Interviewer: The binder covers a surface formed by the target's N-terminal strand, neighbouring strands and a few helical arginines. The target is ferrous iron transport protein A from unclassified Bacillota: MDIWLSLDRLRAGQRGTVEKIGLTGPLGRRLTDLGLVEGTRVACRMTAPRGDPLAFELRGTVIALRASDARRILCRLEG

The starting nanobody, numbered sequentially rather than by an antibody scheme, is: DVQLVESGGGLVQAGGSLGLSCAASGTSSGIYNVGWYRQAPGKQREMVATSINGLFTLYADSAKGRFTISRDNAKNTVYLQMNSLKPEDTAVYYCNYIGIGRGRDYDSYWGQGTQVTVSS

The two are predicted to dock like this:
Amino acid sequence: MDIWLSLDRLRAGQRGTVEKIGLTGPLGRRLTDLGLVEGTRVACRMTAPRGDPLAFELRGTVIALRASDARRILCRLEG
Amino acid sequence: DVQLVESGGGLVQAGGSLGLSCAASGTSSGIYNVGWYRQAPGKQREMVATSINGLFTLYADSAKGRFTISRDNAKNTVYLQMNSLKPEDTAVYYCNYIGIGRGRDYDSYWGQGTQVTVSS
């Protein structure tokens, strides 16, 4: 059984494969340029103490996202 | 304890429509995902439709364009509207709720299932 969750729900050390991206506009375009597309593997590196922002690793690069943006990216949780 | 009760199954002619309901009772706080799965005889249970965090909806390819998941939060009820039914849709349909936890095992709840039979 697959488990789908948005990126804001990943904890440090968890990984997922991007399923859908609900971000549009300039941020969505910038993330696409960085390789955040469907099928991309992402890993949660850390979260700030309040759970926002979150740091994600993808394709060898670390990016930070506000939880409000991360919740608009859906992934399939890897075991 | 969350208890899920599916209803609305039955026998329908090919091309017909059927609406399923899943009522949740008990403690329902923290529900993150609600979904519909089905299992035909001799086959593995498969996802049909799932609603994640109120923002995303996923459908199996076999259901796209024909099935619609929806939710009535006031009634703690999730629905599956099934249109243009085919004999291949014959299965026991289960609703599934997944409770929230970051970085730990999720609690998964299943109903008893409701039979849908589509005759040709």

How do they meet?

Designer: The binder's CDR2 lies over target W4, K20 and L74, CDR1 hydrogen-bonds to W4 and S6, and CDR3 reaches I3, L5 and R11. All structures and binding changes here are computed, not measured.

Interviewer: What does N96->D do?

Designer: Binder N96, at the base of CDR3, only grazes target M1. Predicted binding is greatly reduced, with no reliable pose. So slight a contact doesn't explain that.

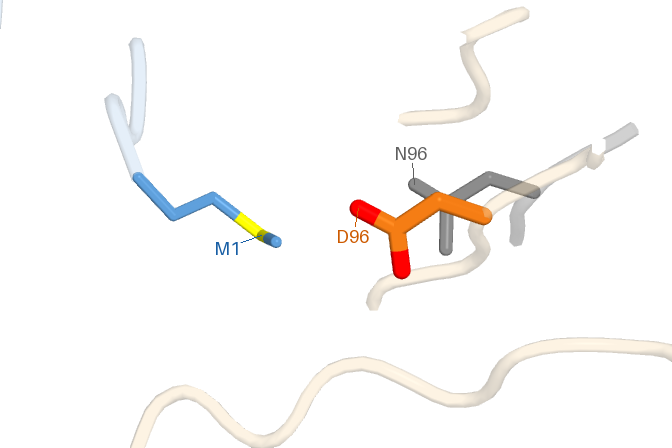
N96->D beside target M1, with the old side chain gray, the new one orange and target residues blue. Each close-up shows one of several predicted models, with close polar atoms joined by dashes; the description keeps to bonds found in a majority of the models.

Interviewer: And Y32->H + L55->Y + L58->Y?

Designer: Binder Y32 rests against target L5 and R9 and hydrogen-bonds to S6. L55 touches target R71, while L58 covers W4, E19, K20 and L74. The combination is predicted to impair binding severely. The complex becomes uncertain, and no single mutation can be blamed.

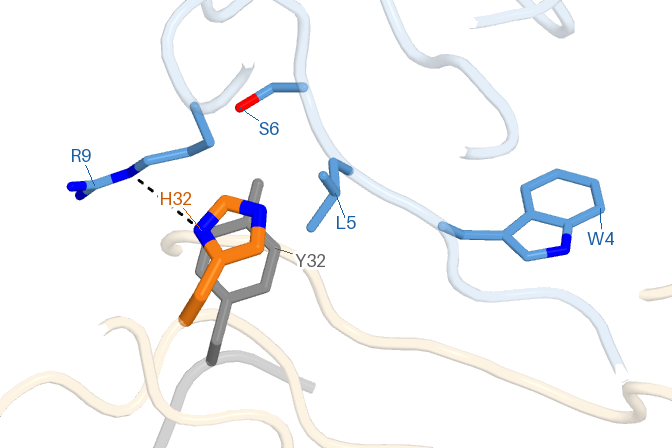
Y32->H with target W4, L5, S6 and R9.

Interviewer: What about F56->Y?

Designer: Binder F56, in CDR2, sits against target K20, R72, I73 and L74. Predicted affinity is lower. Tyrosine gains hydrogen bonds to the backbone of G22 and R72 but loses I73, and binder T57 loses its backbone bond to K20. Accommodating the hydroxyl may displace the loop.

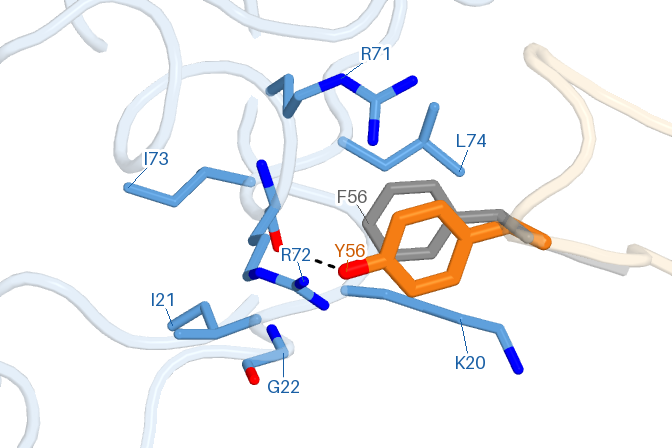
F56->Y among target K20, G22, R72, I73 and L74.

Interviewer: How does I100->D fare?

Designer: Binder I100, in CDR3, just brushes target R9. The mutation is predicted to improve binding and enters the working design. Aspartate forms a salt bridge with R9, probably a better use of a position facing a positive charge. Binder F56 also gains target G22, and Y106 exchanges I3 for Q14.

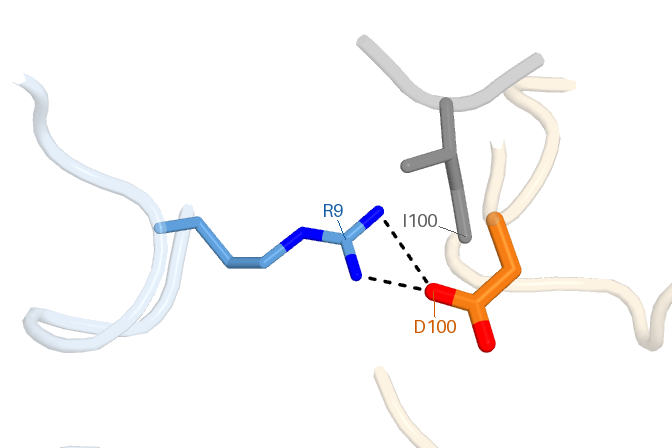
I100->D beside target R9.

Interviewer: What follows from I52->T + L58->Y + R102->D?

Designer: Binder I52 and L58 both contact target W4 and L74, and R102 now lies near the similarly charged R9. Together they are predicted to be very harmful, leaving no dependable pose. Disturbed hydrophobic packing could contribute, but the effects aren't separated.

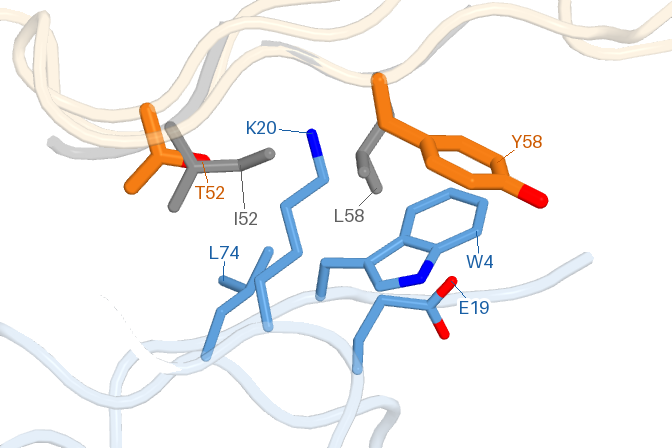
L58->Y and I52->T, overlaid on the earlier pose, with target W4, E19, K20 and L74.

Interviewer: And R102->D alone?

Designer: That reverses the binder charge next to target R9. Predicted binding is sharply reduced, and the binder has no settled position. Simple charge pairing suggests the opposite, so the contacts offer no explanation. This mutation could account for the previous result by itself.

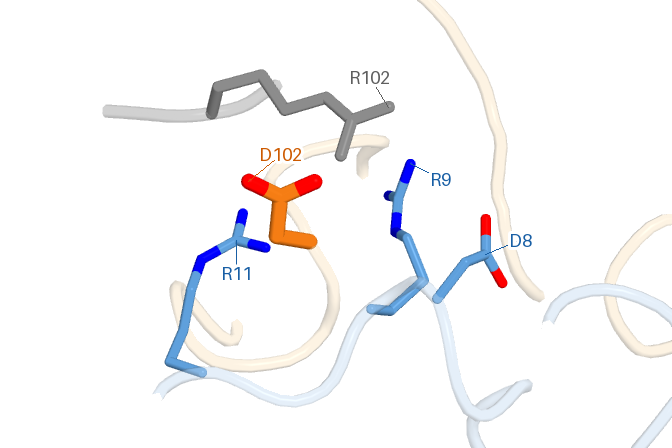
R102->D, overlaid on the earlier pose, with target D8, R9 and R11.

Interviewer: What about N53->E + F56->D + R102->Q?

Designer: Binder N53 hydrogen-bonds to target S6 and the R71 backbone, F56 lies between K20 and L74, and R102 neighbours R9. The set is predicted to impair binding. The pose moves: E53 grazes the target's P53, D56 meets target M46, Q102 has no consistent partner, and binder Y32 leaves S6 and R9. Losing the aromatic ring is one plausible cause among several.

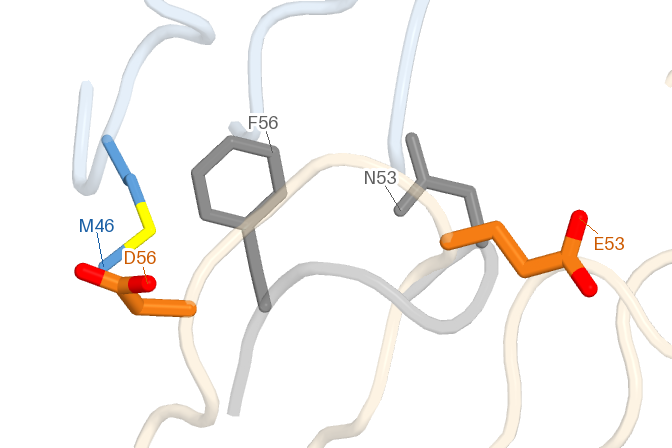
F56->D and N53->E near target M46, with the old binder overlaid on the new pose.

Interviewer: Does G101->K change anything?

Designer: Binder G101, in CDR3, has marginal contact with target R9. Predicted binding is essentially unchanged, so the working design keeps glycine. Lysine touches R9 just as lightly, suggesting room but no useful partner. Binder T50 loses its packing on target W4, and Y106 its packing on Q14.

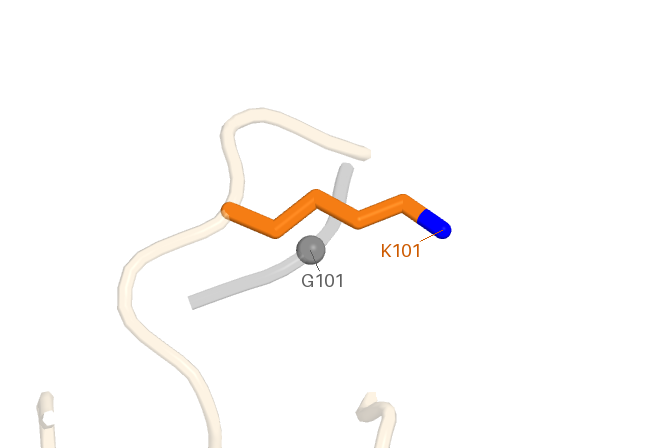
G101->K, with no target residue close enough to draw.

Interviewer: What happens with Y32->F?

Designer: Binder Y32 bonds to the side chain and backbone of target S6 and leans on R9. Predicted affinity is much lower, and no convincing pose emerges. Only the hydroxyl is removed, so its hydrogen bonding probably helps anchor CDR1.

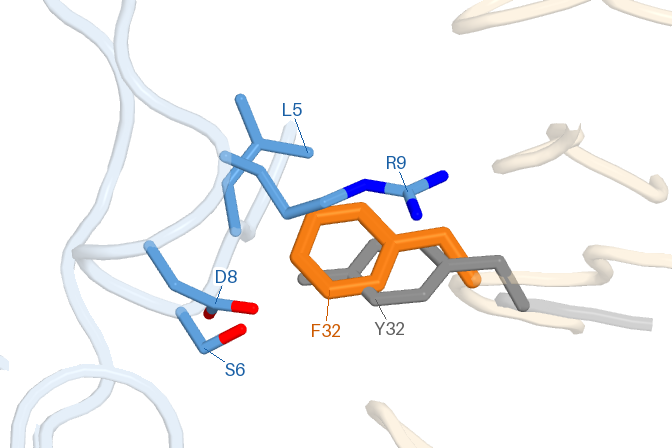
Y32->F, overlaid on the earlier pose, with target L5, S6, D8 and R9.

Interviewer: And Y32->K + N53->L + Y106->F?

Designer: Binder Y32 and N53 both bond to target S6. Y106, in CDR3, contacts target L5, Q14 and L77, with a hydrogen bond to Q14. This design is predicted to impair binding greatly, and its placement is unreliable. Losing the Y32 hydroxyl might suffice, so we learn little about the other two.

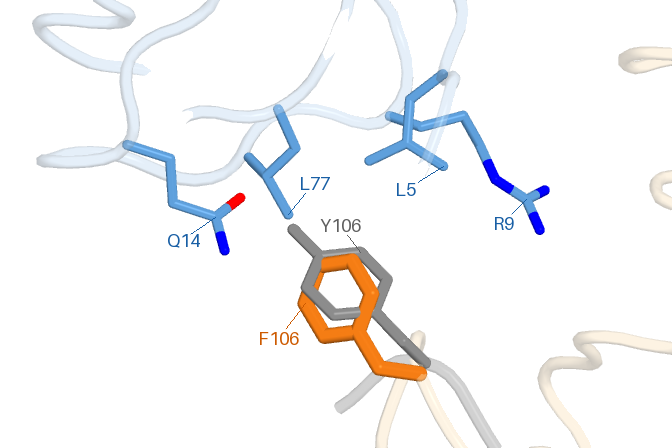
Y106->F, overlaid on the earlier pose, with target L5, R9, Q14 and L77.

Interviewer: How about N53->P?

Designer: Binder N53 links target S6 and R71. Proline is predicted to be very harmful, with no trustworthy pose. It cannot make asparagine's side-chain hydrogen bonds, and its rigid ring may distort CDR2.

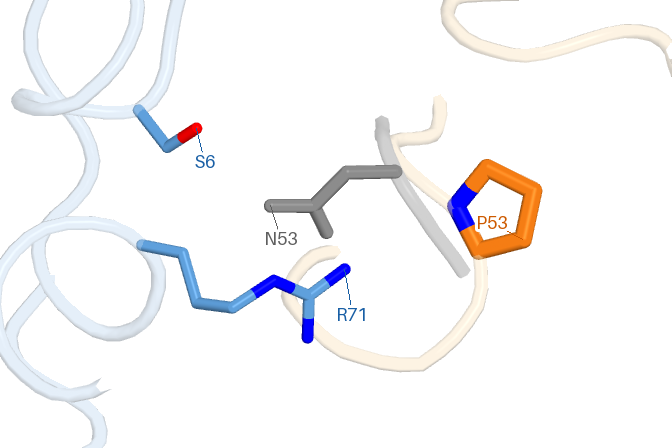
N53->P, overlaid on the earlier pose, with target S6 and R71.

Interviewer: What does T57->I do?

Designer: Binder T57 uses its backbone to hydrogen-bond to target K20. Predicted binding is strongly reduced. Isoleucine keeps that bond, so the contacts leave this unexplained.

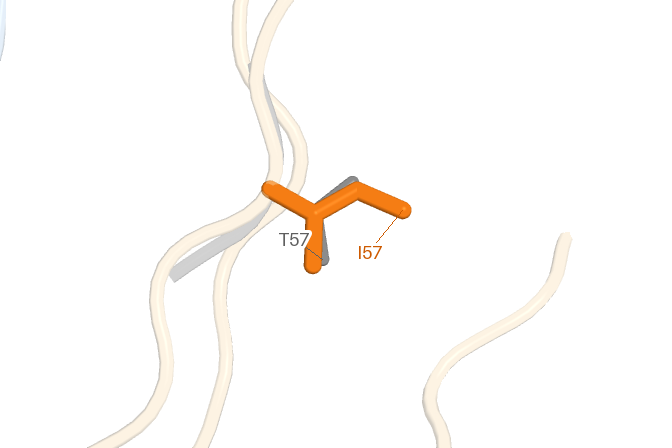
T57->I, with no target residue close enough to draw.

Interviewer: And Y106->R?

Designer: Binder Y106 lies on target L5, Q14 and L77. Arginine is predicted to be harmless but no real gain, so tyrosine stays. It keeps L5 and the Q14 hydrogen bond and bonds to the R9 backbone, but loses L77 and approaches the positive R11. Binder T50 and F56 also lose target W4 and G22, respectively. Gains and losses may cancel.

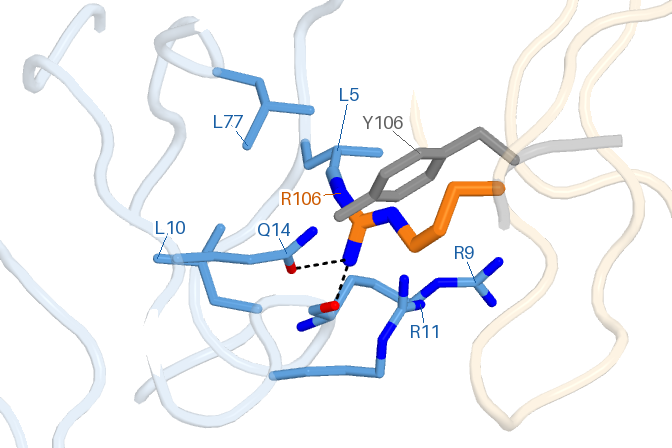
Y106->R with target L5, R9, R11, Q14 and L77.

Interviewer: What about Y32->Q + L55->Y + Y106->H?

Designer: Binder Y32 holds target S6, L55 contacts R71 and R72, and Y106 spans L5, Q14 and L77. Predicted affinity is far lower, without a well-defined complex. That fits the other Y32 replacements, though the accompanying mutations may contribute.

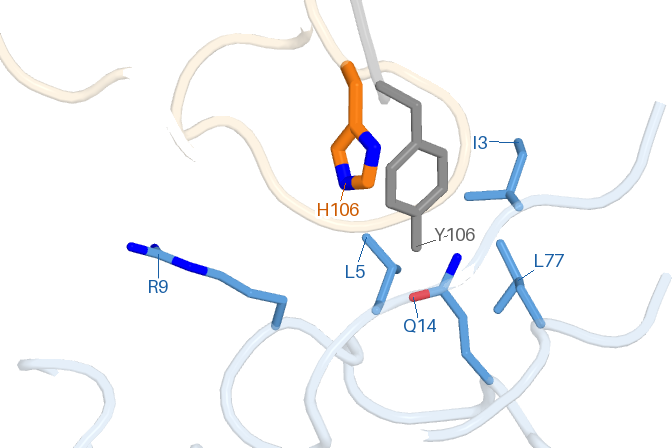
Y106->H with target I3, L5, R9, Q14 and L77.

Interviewer: How does N53->D + I98->L + S108->P fare?

Designer: Binder N53 bonds to target S6 and R71. In CDR3, I98 skims target I3 and S108 has no lasting contact. The trio is predicted to be helpful, and all three join the working design. D53 trades the hydrogen bonds for a salt bridge with R71, L98 lightly touches I3 and L5, and P108 rests on M1. Charge pairing and added packing could both help, but neither is isolated.

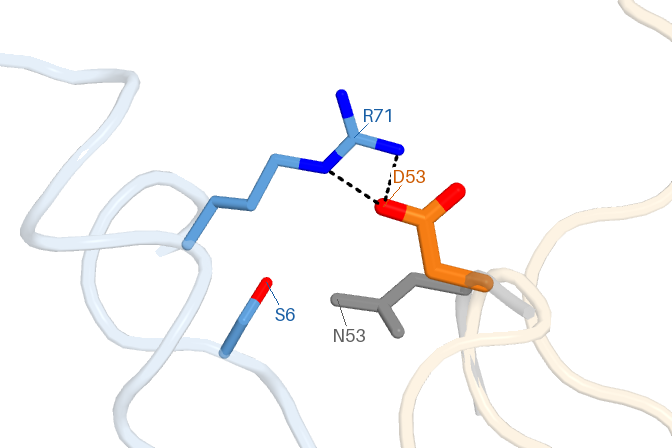
N53->D with target S6 and R71.

Interviewer: And N33->V?

Designer: Binder N33, in CDR1, hydrogen-bonds to the backbone of target W4. Predicted binding is greatly reduced. Valine only grazes W4, and its nonpolar side chain cannot make that bond, which is the likely cause. Binder M47 also loses target W4, L58 loses E19, and Y106 loses a bond to the R9 backbone.

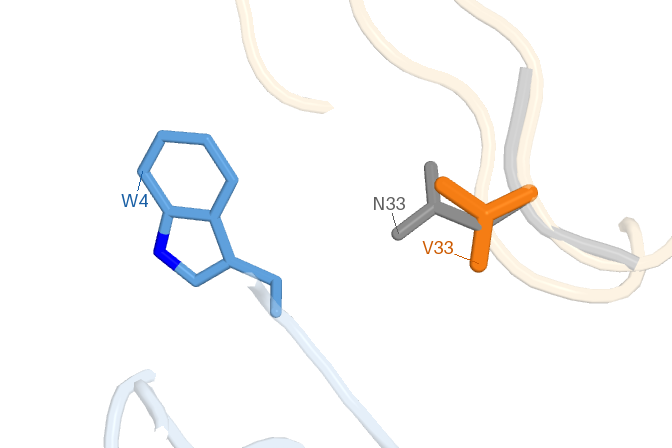
N33->V beside target W4.

Interviewer: Which design is best overall?

Designer: The one carrying N53->D + I98->L + I100->D + S108->P. Its predicted binding is much improved over the start, though the modelled interface is only moderately certain. Its sequence is: DVQLVESGGGLVQAGGSLGLSCAASGTSSGIYNVGWYRQAPGKQREMVATSIDGLFTLYADSAKGRFTISRDNAKNTVYLQMNSLKPEDTAVYYCNYLGDGRGRDYDPYWGQGTQVTVSS

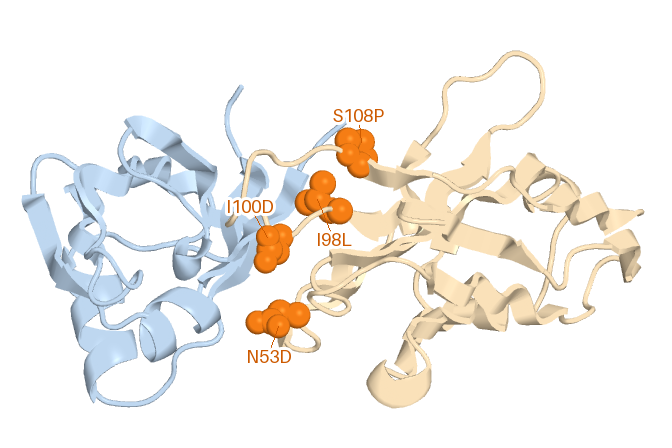
The final complex, target pale blue and binder pale orange, with side chains that differ from the start as orange spheres.

Interviewer: So what does this target want from a binder?

Designer: The predictions favor precise hydrogen bonding to its N-terminal strand, from binder Y32 to S6 and N33 to W4. Beside those, they favor phenylalanine at binder 56, with I52 and L58 completing a hydrophobic patch over target W4 and L74, although those two never change alone. Aspartate at binder 100 suits target R9. Aspartate at 53, facing R71, and proline at 108, facing M1, are supported only together with L98. Binder 106 accepts tyrosine or arginine, both reaching target L5 and Q14.

The predictions argue against removing the hydrogen-bonding groups at binder 32 and 33, or placing proline at 53, tyrosine at 56 or isoleucine at 57. They also discourage adding acid indiscriminately: despite the target's arginines, aspartate at binder 96 or 102 is predicted to be very harmful.